The target is the BRCT domain of DNA ligase from Rhodococcus jostii.

Target sequence: SIPRNLEGLSIVVTGSLETFSRDQAKEAILIRGGKAAGSVSKKTAFVVVGESPGSKHDKAVELGVPVLDEDGFRRLLEGGPDAVAESGV

Starting nanobody: EVQLVESGGGVVQPGRSLRLSCAASGFELEYGYMHWVRQAPGKGLEWIGNILNGGYTSYNPSLKSLVTISRDDSTNTLYLQMNSLRAEDTAIYYCARASYYYSSSGYSLEYWGKGTLVTVSS

Backbone model:
């Protein structure tokens, strides 16, 4: 079974990912207990940015929401928020 | 100008609890990506945890049962609650604001406080 390591997290995916369709990215989030949100808000935990991201990327920066690329998204799916949370100290 | 000032450190006995504060100025804490980090004497930096928008927290697995990060947006203050303190928790504790962009080395810490010393001694 797939661990629910995204339980309670709101995640926005914007732009085009190389290895996930929009539906695949959404499903990957949902089966792990997360919410695949359509818009960025103060409650958004992460914004995943693919190619040609639109205004959602700009909104993430404005609201201080951490941004992940597709590699970061894969790490998030595999290990949950802890896998992408530690700073590079 | 961004400034972070930690406080609440001091000498505490093993087994006790302590809450550290981080007063932020120059930005609204609600819009910051905030972390706590510590450095024990003679050791490297050790990441403690963070708090994301929406209140989600992540912690170093080795410290997860001992710490809680919270913030009070009305006072622009970040907190670190530490419980069941041990001698090995003696360290300078820092709050820091991270960049918003993830890299192969994680999120870089751009702004740091001066730190507050916690000494756990019987």
């Amino acid at each position: 079974s797939i661990p629910r390591n995204l339980e309670g997290l709101s995640i926005v995916v914007t732009g085009s990912l190389e290895t996930f369709s929009r539906d695949q990215a959404k499903e990957a989030i949902l089966i792990r207990g997360g919410k695949a949100a359509g818009s960025v808000s103060k409650k958004t935990a992460f914004v995943v940015v693919g190619e040609s991201p639109g205004s959602k990327h700009d909104k993430a920066v404005e609201l201080g929401v951490p941004v992940l690329d597709e590699d970061g998204f894969r790490r998030l799916l595999e290990g949950g928020p802890d896998a992408v949370a530690e700073s590079g100290v | 100008e961004v400034q972070l000032v930690e406080s609440g450190g001091g000498v505490v006995q093993p087994g006790r609890s302590l809450r550290l504060s981080c007063a932020a100025s120059g930005f609204e804490l609600e819009y910051g990506y905030m972390h706590w980090v510590r450095q024990a004497p003679g050791k490297g930096l050790e990441w403690i945890g963070n708090i994301l928008n929406g209140g989600y927290t992540s912690y170093n697995p080795s410290l997860k049962s001992l710490v809680t990060i919270s913030r009070d947006d009305s006072t622009n203050t970040l907190y670190l609650q530490m419980n069941s303190l041990r001698a090995e928790d003696t360290a300078i504790y820092y709050c820091a604001r991270a960049s918003y962009y993830y890299s192969s080395s994680g999120y870089s810490l751009e702004y740091w406080g001066k730190g507050t010393l916690v000494t756990v001694s019987s």

Nothing here is measured: all structures and effects on binding are a model's predictions.

## S105G

Binder S105 shares a backbone hydrogen bond with target G88. What happens without its side chain?

Prediction: S105G ties in silico with the parent sequence, the best design so far, and is not kept. The glycine has no stable target contact, and binder Y107 and W112 lose contacts with target G88 and V89, respectively. Why these losses cost so little is unclear.

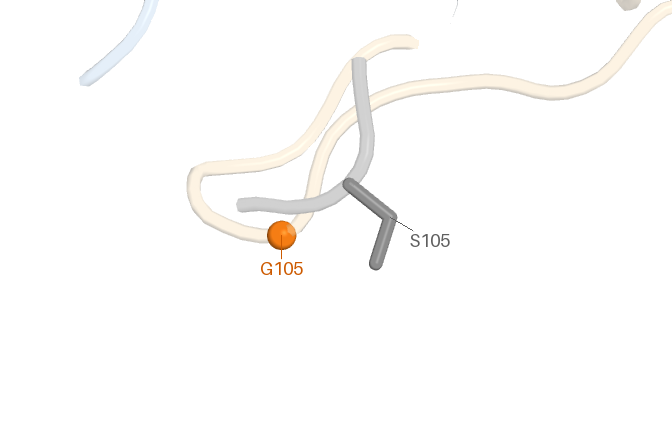
S105G, with the old binder overlaid on the new pose and no target residue near enough to draw; close-ups show old side chains gray, new ones orange and target residues blue. In every panel, a dashed line is a polar contact in that particular model; some don't hold up in repeat predictions, and the text doesn't count them.

## N50Q/S105Y

Binder N50 and S105 hydrogen-bond to the target backbone at A85 and G88, respectively. How do larger residues fare?

Prediction: The variant underperforms in silico and cannot be placed reliably. Glutamine may be too long to keep the asparagine's bond, but either edit could be responsible.

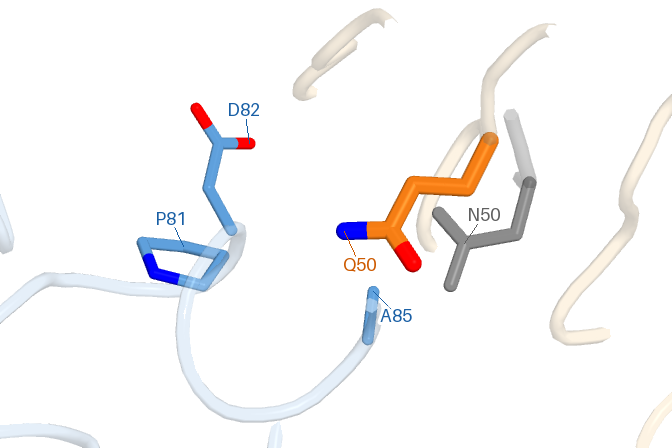
N50Q beside target P81, D82 and A85.

## Y101S

In the binder's CDR3 loop, Y101 hydrogen-bonds to target H57. Can serine's hydroxyl stand in?

Prediction: Y101S underperforms badly in silico, leaving the pose uncertain. Serine probably lacks both the reach and the packing surface of the tyrosine ring.

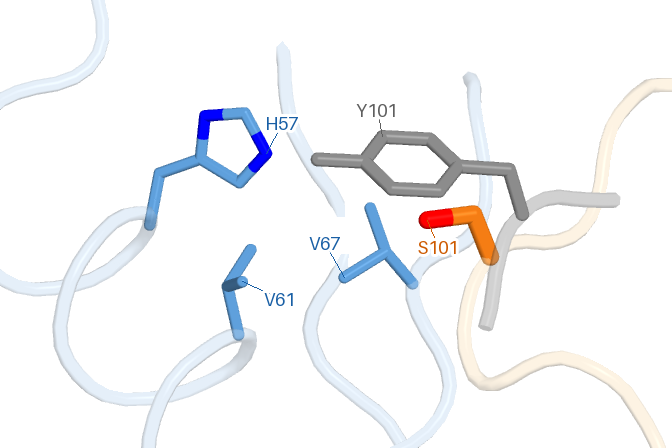
Y101S with target H57, V61 and V67.

## Y107H

Binder Y107 rests against target P66 and shares a backbone hydrogen bond with target G88. What does a smaller, more polar ring do?

Prediction: Y107H comes out about level in silico, so the parent sequence stays. Histidine only grazes target residues V84 through G88, suggesting that the tyrosine's contacts are dispensable in this background.

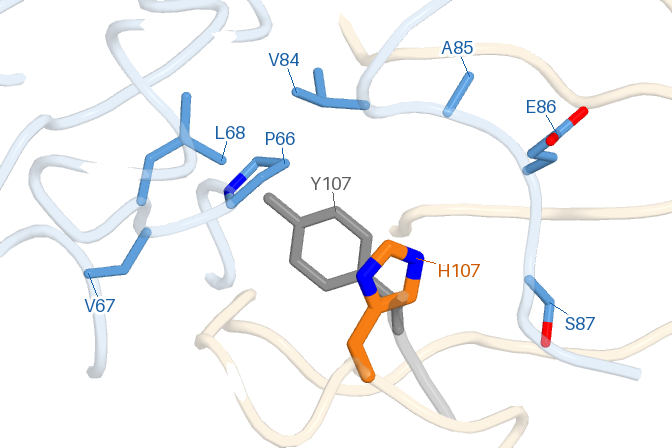
Y107H near target P66 through L68 and V84 through S87.

## N53D/S104Y

Binder N53 brushes the target loops around T44 and G64, while binder S104 skims target R75. What comes of adding a charge and a ring?

Prediction: In silico, the pair underperforms by a wide margin, with no dependable pose. Aspartate may sit poorly near backbone carbonyls, or tyrosine may crowd the interface.

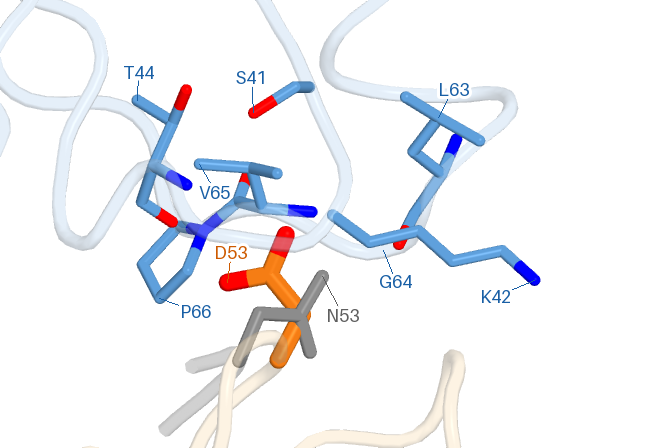
N53D overlaid on the parent's pose, near target K42, T44 and L63 through P66.

## N50R

Binder N50, in CDR2, hydrogen-bonds to the backbone of target A85. Does arginine, another donor, suit the spot?

Prediction: N50R greatly underperforms in silico, and its placement is unresolved. A long, charged side chain is probably hard to accommodate where a small amide fits.

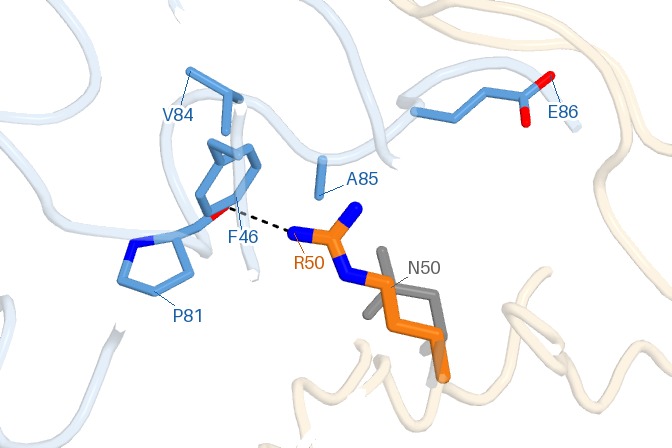
N50R among target F46, P81 and V84 through E86.

## Y33R/N53D

Binder Y33 lies against target P66, and binder N53 lightly touches the neighboring target loops. What if both become charged?

Prediction: This variant underperforms heavily in silico and yields no convincing complex. Burying charge near proline and backbone may be costly. Both variants containing N53D fare poorly, but neither isolates it.

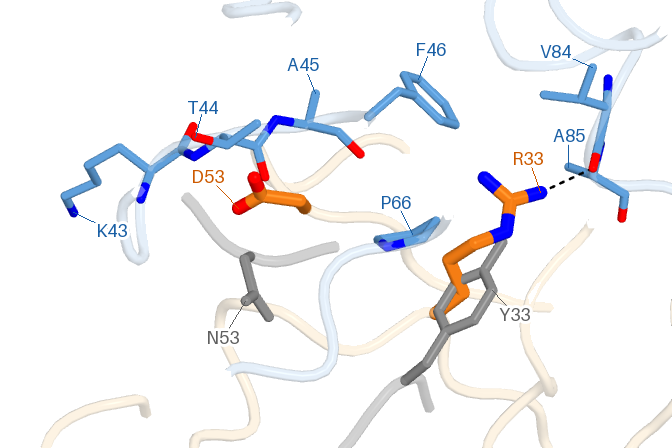
Y33R/N53D with target K43 through F46, P66, V84 and A85.

## Y33I

Binder Y33, in CDR1, meets target P66 with an aromatic ring. How does a branched aliphatic side chain compare?

Prediction: Y33I far outperforms the parent sequence in silico and is carried forward. Isoleucine keeps the proline contact, binder H35 and W47 now reach target S87, and binder N53 meets target G64. Binder Y102 and Y107 lose their packing against target G72 and P66, respectively. A smaller hydrophobic residue plausibly lets the surrounding surfaces settle closer.

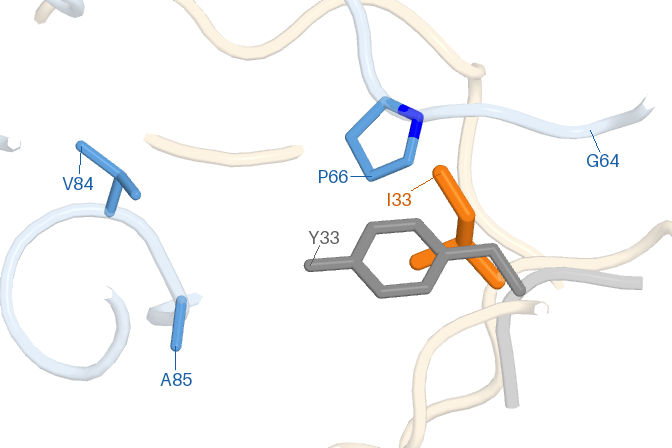
Y33I beside target G64, P66, V84 and A85.

## Y31F/Y107L

Binder Y31 contacts target K42 and L63. Binder Y107 now leans on target A85, its backbone bonding to target E86, S87 and G88. Can nonpolar residues replace both tyrosines?

Prediction: The pair underperforms sharply in silico, without a trustworthy pose. Histidine was tolerated at binder position 107 in the earlier parent, so a flat ring may matter there, though the hydroxyl lost from binder Y31 could also count.

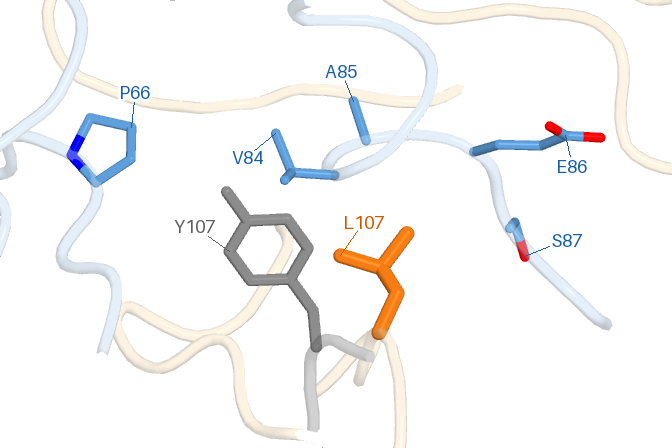
Y107L with target P66 and V84 through S87.

## Y56S/L109Q

Binder Y56 touches target L9, and binder L109 sits against target S87 and V89. How do polar replacements do?

Prediction: They underperform severely in silico, and no clear pose emerges. Lost hydrophobic packing is a likely cause, at either position or both.

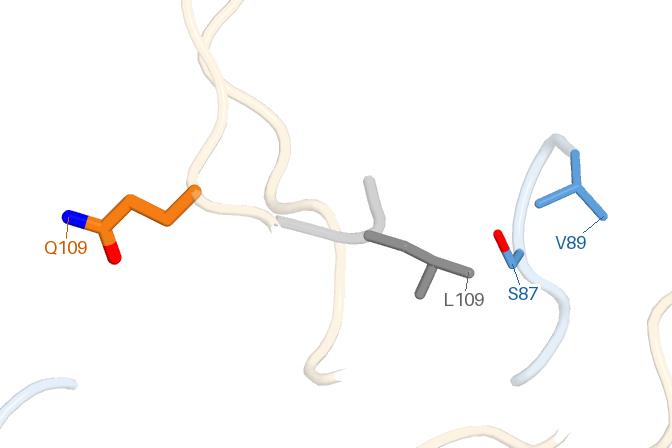
L109Q overlaid on the parent's pose, beside target S87 and V89.

## L52Y

Binder L52 nestles against target F46 and P66. What does an aromatic residue make of this hydrophobic patch?

Prediction: By a large margin, L52Y underperforms in silico. The pose is uncertain, but tyrosine may be too bulky or may bury its hydroxyl without a partner.

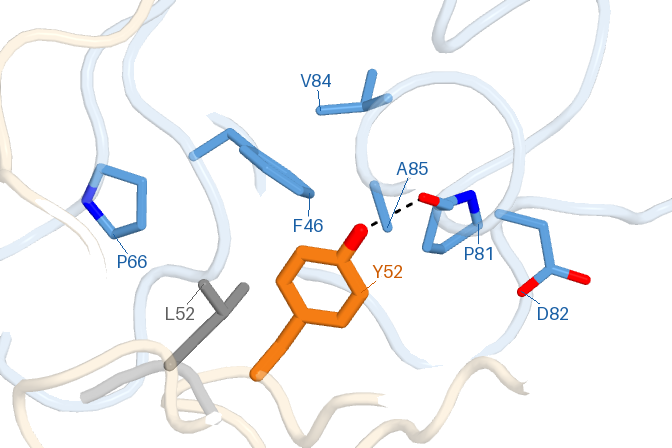
L52Y among target F46, P66, P81, D82, V84 and A85.

## Y100P/S105G

Binder Y100 contacts target V61 and G64 and pairs with the backbone of target V67, while binder S105 pairs with that of target G88. What happens with rigid proline and flexible glycine?

Prediction: The variant outperforms in silico and becomes the parent sequence. Both backbone bonds survive, and proline still touches target V61 but not G64. Binder H35 loses its contact with target S87. Proline may preshape CDR3 for pairing. S105G alone was neutral, but in a different parent, so the credit stays with the pair.

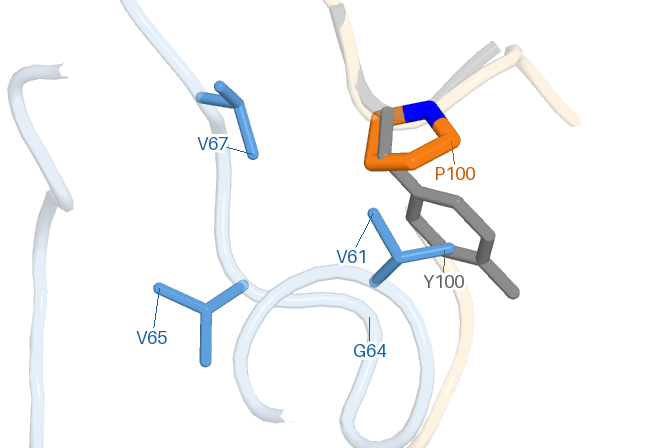
Y100P beside target V61, G64, V65 and V67.

## N50W

Binder N50 still hydrogen-bonds to the backbone of target A85, with hydrophobic target residues nearby. Is a large ring a good trade?

Prediction: N50W underperforms dramatically in silico, despite packing against target F46, P66, P81, V84 and A85. The hydrogen bond disappears, and binder L52 and N53 lose their packing with target P66 and G64, respectively. Together with the glutamine and arginine variants, this suggests a site suited to a small polar residue.

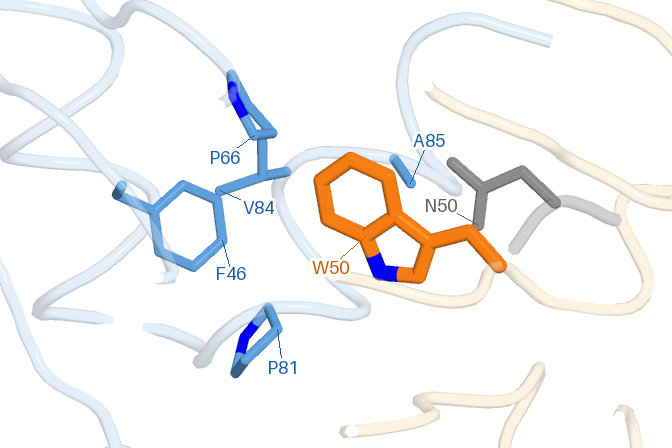
N50W against target F46, P66, P81, V84 and A85.

## G106R

Binder G106 makes only glancing contact with target E86 and G88. What does a positive charge do near that glutamate?

Prediction: G106R underperforms in silico. Arginine lies along target S87 and G88 without forming a salt bridge. Although binder K64 gains one with target D82, binder Y102, G105 and Y107 each lose a hydrogen bond. Glycine may permit the loop shape those bonds need.

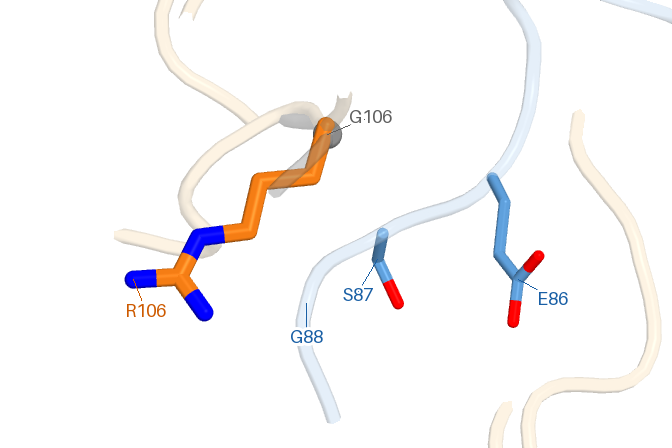
G106R alongside target E86, S87 and G88.

## P100M/L109T

Binder P100 touches target V61 and pairs with the backbone of target V67, while binder L109 contacts target S87 and V89. What if the first grows and the second shrinks?

Prediction: In silico, the combination strongly underperforms. Methionine keeps proline's contacts and adds target G64, but threonine scarcely reaches leucine's partners. Lost packing, a looser loop or both may be to blame.

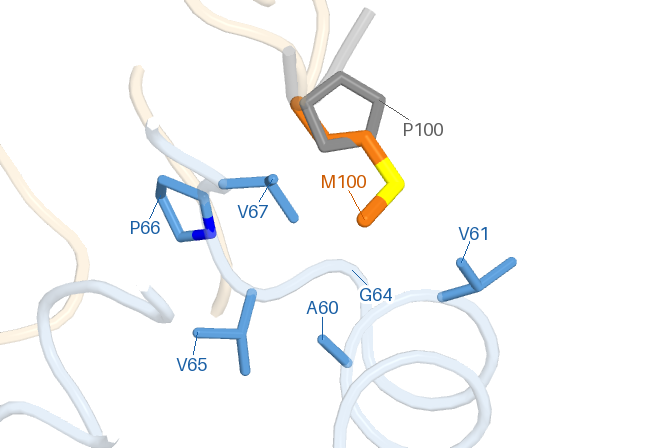
P100M near target A60, V61 and G64 through V67.

## G54I

Binder G54, in CDR2, has no consistent contact with the target. What does a branched side chain change?

Prediction: G54I outperforms the parent sequence in silico and is kept. Isoleucine packs against target K43 and A45, while binder N53 moves its hydrogen bond from the backbone of target L63 to that of target T44. The gain likely comes from covering the alanine and the lysine's nonpolar stem.

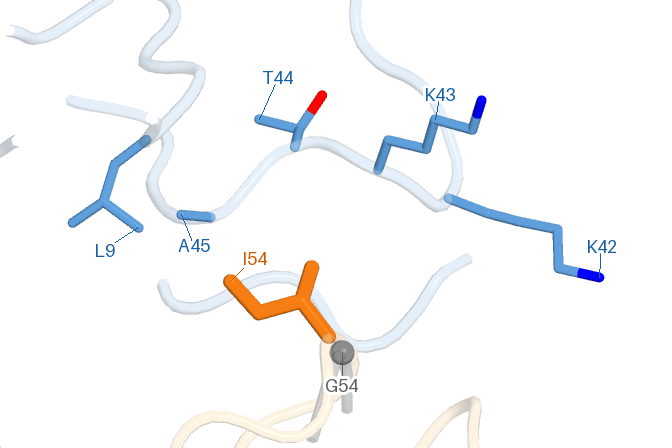
G54I with target L9 and K42 through A45.

## What this target wants

The best design of the series carries Y33I/G54I/Y100P/S105G and far outperforms the start in silico, with a confidently predicted interface.

Final sequence: EVQLVESGGGVVQPGRSLRLSCAASGFELEYGIMHWVRQAPGKGLEWIGNILNIGYTSYNPSLKSLVTISRDDSTNTLYLQMNSLRAEDTAIYYCARASPYYSSGGYSLEYWGKGTLVTVSS

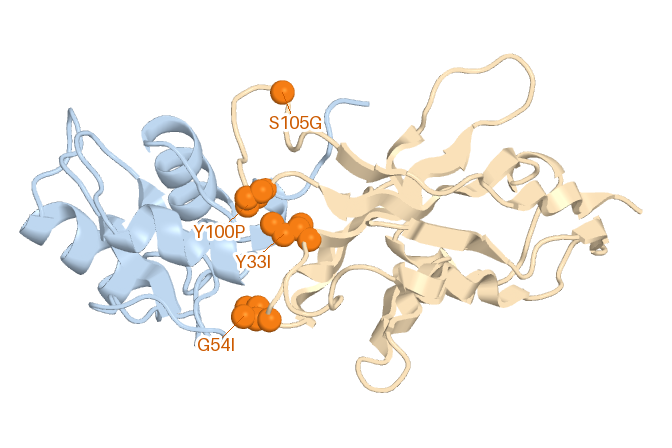
The final complex, with the target pale blue, the binder pale orange and side chains that differ from the start as orange spheres.

The predictions favor medium-sized aliphatic side chains over the target's A45, F46 and P66 patch, supplied by binder I33, L52 and I54. Beside them, binder N50 is best left small and polar, bonding to the backbone of target A85.

In CDR3, they favor backbone pairing with target V67 and the target's tail from E86 to G88, with proline at binder position 100 alongside glycines at 105 and 106. Binder Y101 appears to need its ring to reach target H57. Binder L109 joins framework residues V37, L45 and W112 in a hydrophobic seat for target V89.

They disfavor larger residues at binder positions 50, 52 and 106, and serine at 101. With less certainty, because those edits came in pairs, they also argue against charge at binder positions 33 and 53 and polar replacements at 56 and 109. Extra contacts appear to help most when they leave the neighboring packing and backbone pairing intact.